# A minibinder against a TDG/mug DNA glycosylase

The surface covered by the binder belonged to a TDG/mug DNA glycosylase family protein from Gammaproteobacteria. It comprised a helix bearing basic and nonpolar side chains, a short stretch of glycine and alanines, and a loop rich in nonpolar residues. All structures and binding outcomes described here were computed, not measured.

Target sequence: METLPDFIDDGLIVLSIGLNPSLPAVRAGYYFAGRTNRFWPALNTSGLAGRELTPGPAACRWLQEQKRIGFTDVVKRPSRGAAALRAADFHAWVPHLAARIERYRPALLWFHGKVAYGHYLRCRDQDTAAIDWGLQPQLQQGCRVYLSPNPSAANAVFRLADLVDDYKRLATLRQRLADGRD

Starting binder sequence: MEIFKKNLTEEEIEERFGPKIAEGFKKFLEYLKKQGINIKEIFFDPSEAFQVFEEFLNDPELLEKLKQ

The binder had 68 residues, and every residue numbered higher belongs to the target.

## Round 1: Phe44Tyr + Ser47Asn

The binder's Phe44, in a loop, lay against the target's Lys114, Val115, Gly118, His119, Arg122 and Thr128. Ser47, in the binder's fourth helix, touched Val157 and Phe158.

When both changes went in, predicted affinity fell sharply, and no reliable binding pose emerged. Both side chains grew and may have crowded their sites. The starting design remained the running best.

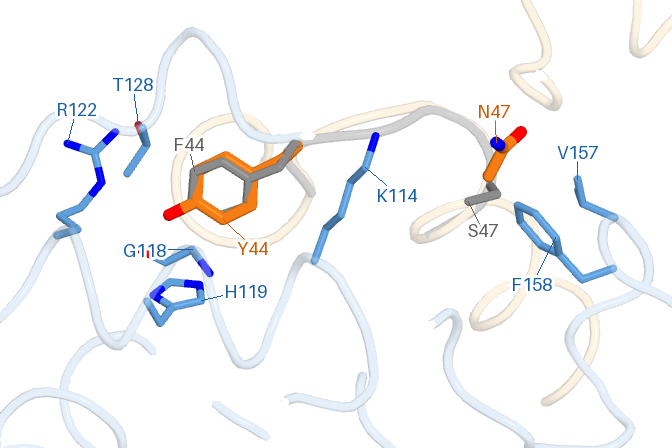
Phe44Tyr + Ser47Asn, with old side chains gray, new ones orange and target residues, including Lys114, His119 and Val157, blue. In every panel, a dashed line is a polar contact in that particular model; a bond that most other predictions lack is treated as absent in the text.

## Round 2: Phe4Tyr + Phe44Val

Phe4, in the first helix, touched the target's Trp133, Pro149, Phe158, Asp162 and Asp166, while Phe44 covered the target helix.

For this pair, the model expected much weaker binding and could not place the binder confidently. Valine probably could not span the surface the ring had covered, though the added hydroxyl at position 4 may also have mattered.

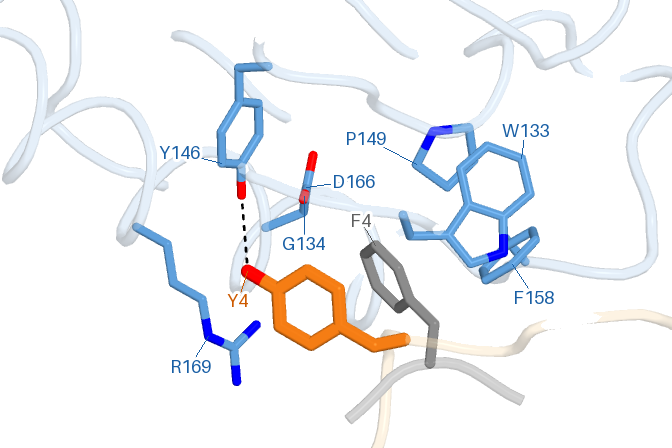
Phe4Tyr beside target Trp133, Pro149 and Phe158.

## Round 3: Glu48Met + Glu55Ser

Both glutamates, in the fourth helix, hydrogen-bonded to target backbone: Glu48 at Lys114, and Glu55 at Ala82 and Ala83.

The changes made predicted binding far worse, leaving no dependable pose. Carboxylates suit the exposed amides at the start of a helix, and nonpolar methionine and short serine were probably poor substitutes.

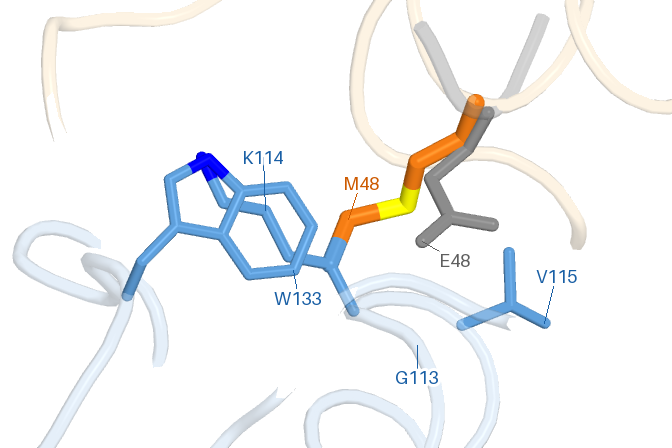
Glu48Met beside target Gly113, Lys114 and Val115.

## Round 4: Phe4Tyr + Glu55Asp

Phe4 rested on the target patch around Trp133, and Glu55 reached the backbone of Ala82 and Ala83.

This variant was predicted to bind far less tightly than the running best, and its placement was uncertain. Aspartate preserved the charge, suggesting that lost reach, the tyrosine hydroxyl or both were responsible.

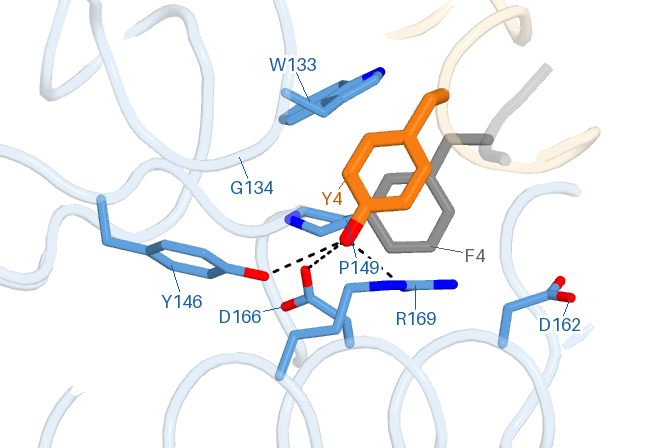
Phe4Tyr beside target Trp133, Asp162 and Asp166.

## Round 5: Phe44Gln + Phe56Tyr

Phe44 lay across the target helix, while Phe56, in the binder's fourth helix, touched Ala83.

With these changes, the modelled binder held the target much less firmly and found no convincing pose. Flexible, polar glutamine plausibly failed to replace a flat nonpolar ring.

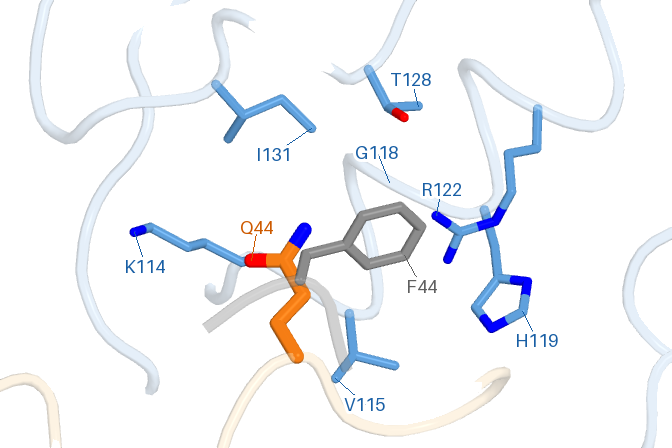
Phe44Gln beside target Val115, Gly118 and His119.

## Round 6: Phe44Gly + Gln51Phe

Phe44 covered the target's Gly118 and its neighbours. Gln51, in the fourth helix, met Asn150, Ala154 and Asn155 in the target loop.

Once both were replaced, predicted affinity dropped steeply, with no trustworthy pose. Glycine removed the side chain entirely and may also have loosened the binder's loop.

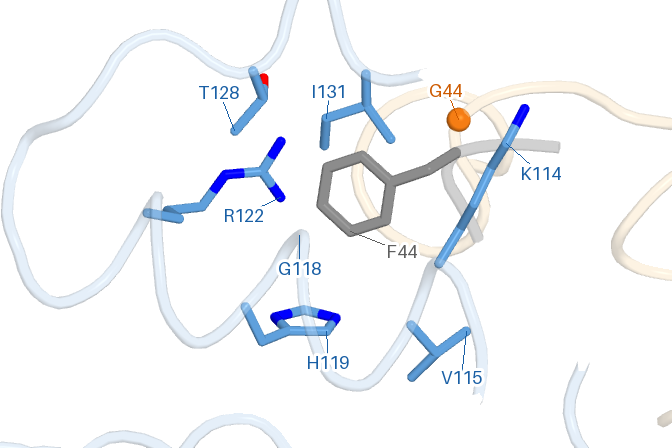
Phe44Gly, laid onto the earlier design's pose, near target Gly118, His119 and Arg122.

## Round 7: Ile42Leu + Ala49Val

Ile42, in a loop, hydrogen-bonded through its backbone to the target's His119. Ala49, in the fourth helix, had no consistent target contact.

For this pair, the model expected binding to rise, and the variant became the running best. Leu42 kept the backbone bond, and Val49 still lacked a lasting contact. Elsewhere, Phe43 met Val115, Asp45 met Trp133 and Glu48 gained a hydrogen bond to the Val115 backbone, while Lys6 lost its salt bridge with Asp132. Repacking within the binder may have seated neighbouring residues better.

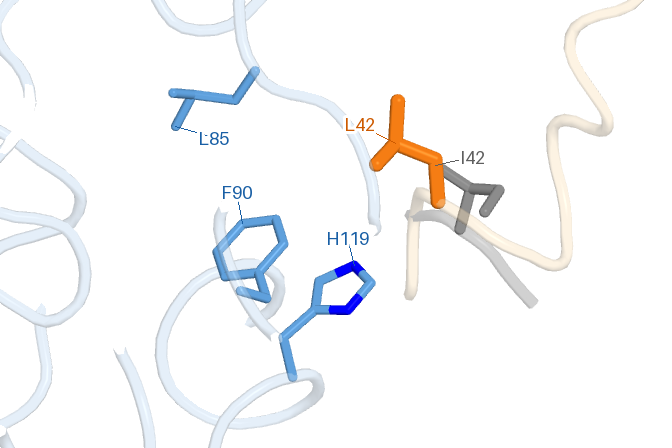
Ile42Leu beside target Leu85, Phe90 and His119.

## Round 8: Gln51Phe + Glu61Asp

Gln51 lay against Asn150, Ala154 and Asn155. Glu61, in the fifth helix, formed a salt bridge with the target's Arg80.

The variant was predicted to bind less tightly than the running best. Phe51 kept those neighbours and added Ser152, and Asp61 kept the bridge, but Asp45 lost Trp133 and Ser47 lost Phe158. A bulky ring in this largely polar site may have shifted the binder.

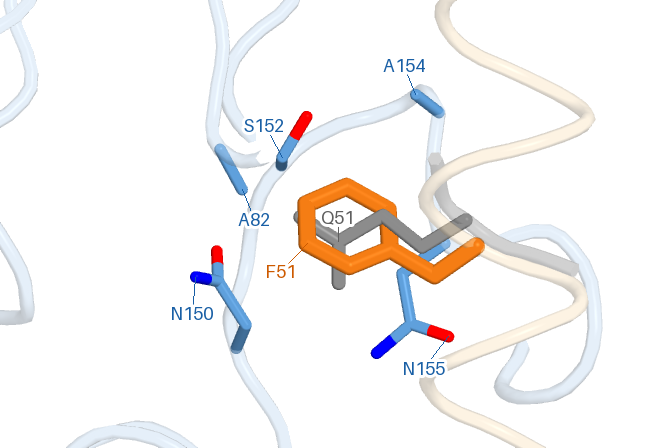
Gln51Phe beside target Asn150, Ser152 and Asn155.

## Round 9: Met1Arg + Phe44Ile

Met1, at the binder's tip, only grazed the target's Arg169, whereas Phe44 made broad contact with the target helix.

These changes made computed binding far worse, and the pose became uncertain. Isoleucine's hydrophobicity perhaps could not compensate for its branched shape, although repulsion between Arg1 and Arg169 was also possible.

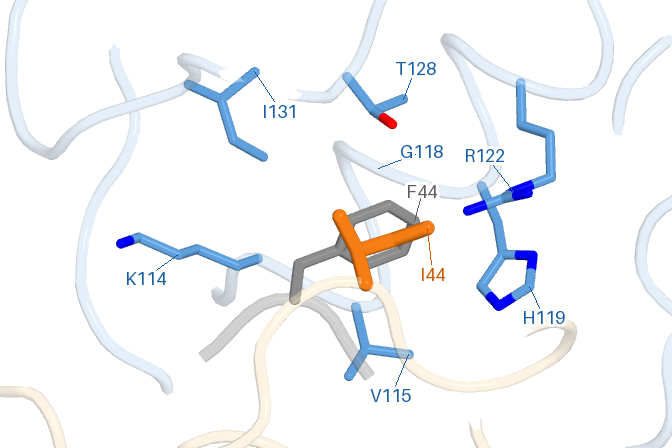
Phe44Ile beside target Val115, Gly118 and Thr128.

## Round 10: Phe44Asp + Glu48Ala

Both residues touched the target's Lys114 and Val115, with Glu48 bonding to their backbone.

With this pair, the binder was predicted to hold far less firmly and had no reliable pose. Any attraction between aspartate and the basic target helix apparently could not offset losing both the ring and the hydrogen bonds.

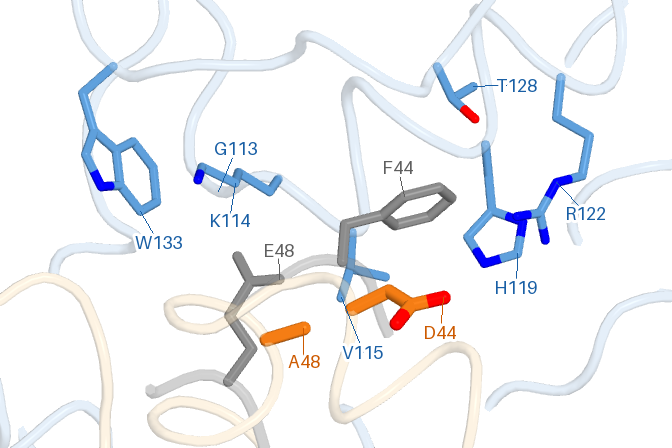
Phe44Asp + Glu48Ala, laid onto the earlier design's pose, near target Lys114, Val115 and Arg122.

## Round 11: Phe44Val + Glu54Lys

Phe44 sat on the target helix, and Glu54, in the binder's fourth helix, touched Ala154.

When these changes were introduced, predicted affinity fell sharply, with no credible pose. Phe44Val had now fared badly with different partners, which pointed toward the missing ring without clearing the charge reversal.

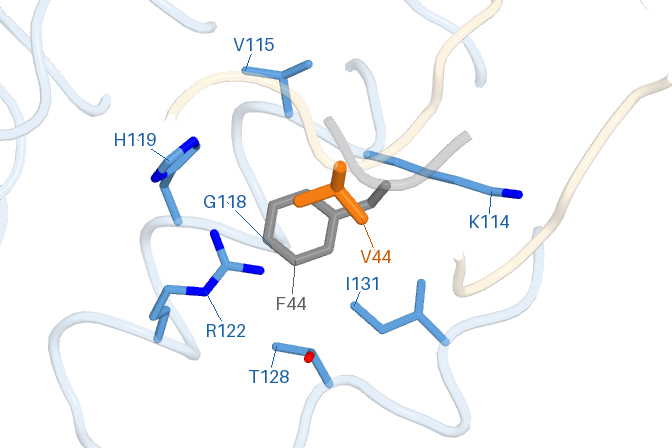
Phe44Val beside target Lys114, Gly118 and His119.

## Round 12: Glu48Asp + Glu61Gly

Glu48 touched Gly113 and bonded to the backbone of Lys114 and Val115, while Glu61 paired with Arg80.

For these changes, the model expected binding to fall. Asp48 merely rested on Val115, probably too short to reach the backbone, and Gly61 only brushed Arg80. Arg16 also lost its hold on Val157. New contacts, from Ile37 to Arg86 and from Glu54 to the Ala156 backbone, did not compensate.

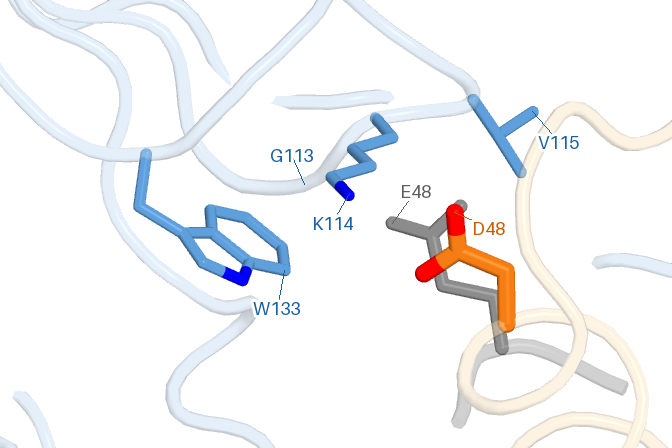
Glu48Asp beside target Gly113, Lys114 and Val115.

## Round 13: Lys5Trp + Asn58Arg

Neither Lys5, in the first helix, nor Asn58, in the fourth, touched the target consistently.

The changes improved predicted binding, and both were carried forward. Trp5 lay against Phe158, while Arg58 reached Ala153 and Ala154 and hydrogen-bonded to the Ala153 backbone. Either or both may have helped by extending the grip on the target loop.

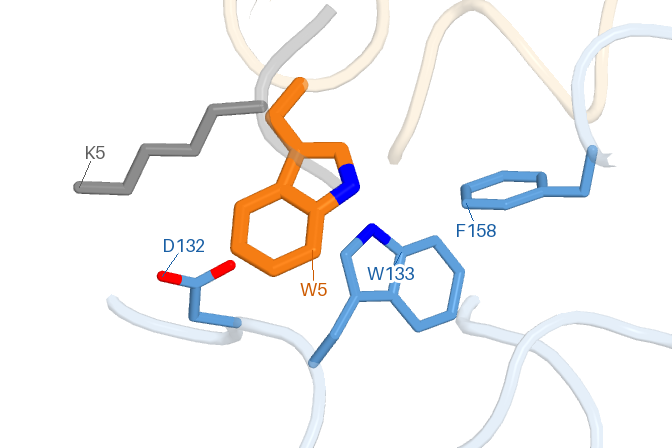
Lys5Trp beside target Asp132, Trp133 and Phe158.

## Round 14: Glu54Asn + Phe56Tyr

In the running best, Glu54 touched the target's Ala154 and Ala156, and Phe56 scarcely reached Ala83.

This variant was predicted to bind more tightly than the running best and replaced it. Asn54 hydrogen-bonded to the Ala154 backbone, Tyr56 settled against Ala83, and Val52 gained contact with Ala82. A closer fit over these small residues was the likely benefit. Tolerance of Tyr56 here also suggested that Phe44Gln had been the liability in round 5.

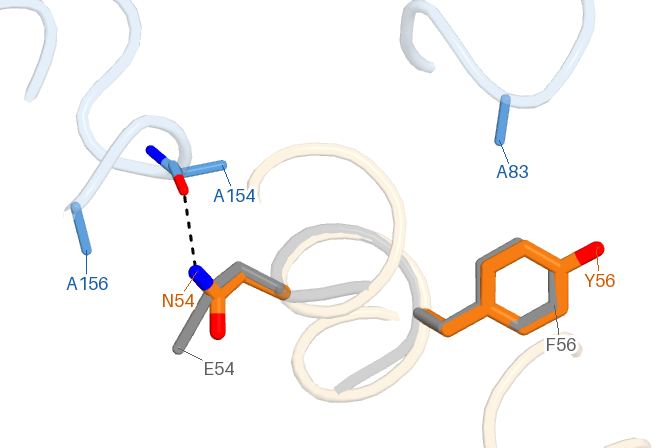
Glu54Asn + Phe56Tyr beside target Ala83, Ala154 and Ala156.

## Round 15: Phe44Tyr + Glu48Phe

Phe44 still covered the target helix, and Glu48 bonded to the backbone at its start.

With these changes, the modelled binder held the target far less firmly. Tyr44 only grazed Lys114, and Phe48 touched Ala82 and Val115 without hydrogen bonds. Phe50 gained Ala156, but Asp45 lost its salt bridge with Lys114, Gln51 lost Asn150 and Val52 lost Ala82. The hydroxyl may not have fitted, and a phenyl ring could not replace the carboxylate's bonds.

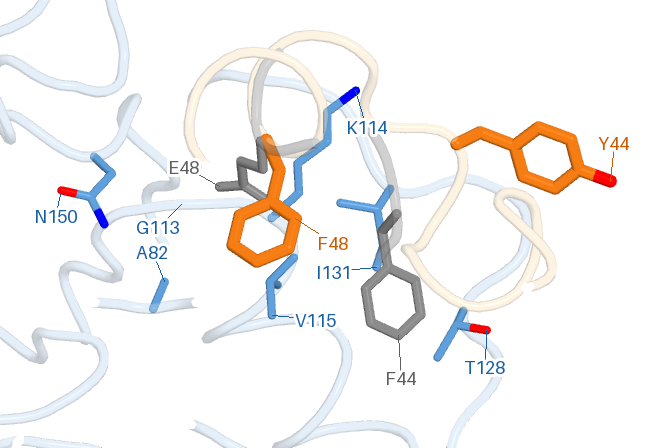
Phe44Tyr + Glu48Phe beside target Ala82, Lys114 and Val115.

## Round 16: Glu55Lys + Arg58Val

Glu55 bonded to the target backbone at Ala82 and Ala83, and Arg58 did so at Ala153.

When both were changed, predicted affinity fell steeply, and no dependable pose remained. Lysine's side chain cannot accept hydrogen bonds and valine's forms none, so both attachments were probably lost.

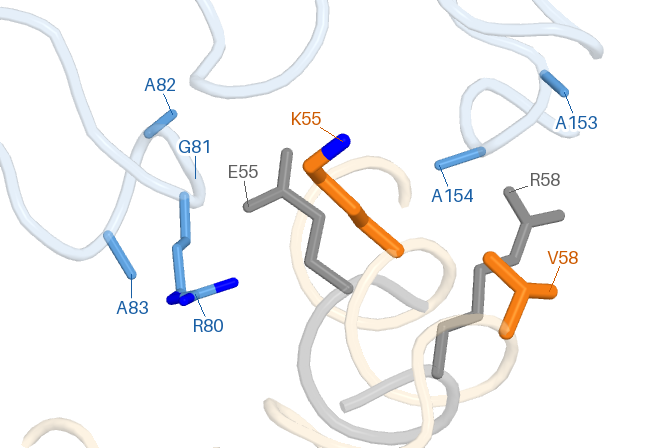
Glu55Lys + Arg58Val beside target Ala82, Ala83 and Ala153.

## The final design

The overall best came from round 14 and carried Lys5Trp + Ile42Leu + Ala49Val + Glu54Asn + Phe56Tyr + Asn58Arg. It was predicted to bind far better than the start, with a confidently modelled interface.

Final binder sequence: MEIFWKNLTEEEIEERFGPKIAEGFKKFLEYLKKQGINIKELFFDPSEVFQVFNEYLRDPELLEKLKQ

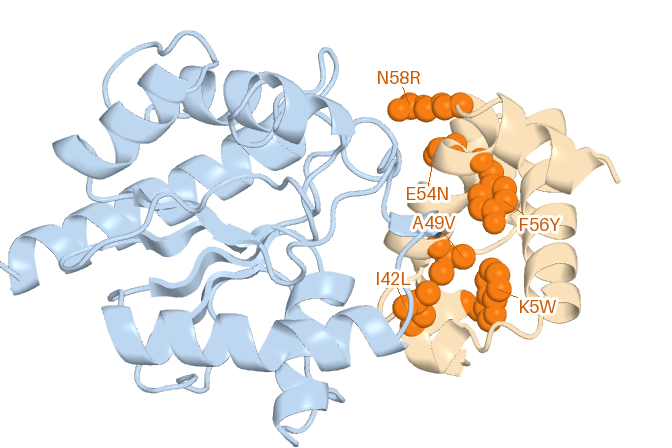
The final complex, with the target pale blue, the binder pale orange and side chains that differ from the start as orange spheres.

## What this target wants from a binder

Because changes came in pairs, preferences at single positions remain inferences. The predictions favored phenylalanine at binder position 44, lying across the target helix, and glutamates at 48 and 55, long enough to reach target backbone. Asp45 and Asp59 added salt bridges to the target's Lys114 and Arg80.

Along the target loop, the predictions favored polar side chains at binder positions 51, 54 and 58, with Asn54 and Arg58 bonding to backbone, while Leu8, Phe17 and Phe50 covered Ala156 and Val157. Leu42, Val49, Tyr56 and Trp5 all accompanied gains, although Trp5 was not among the final interface's steady contacts.

The predictions disfavored every variant that replaced Phe44, even with tyrosine, or replaced Glu48 or Glu55, even with aspartate, as well as those with phenylalanine at 51. At these positions, the exact shape and reach of a side chain appeared to matter as much as its chemical class.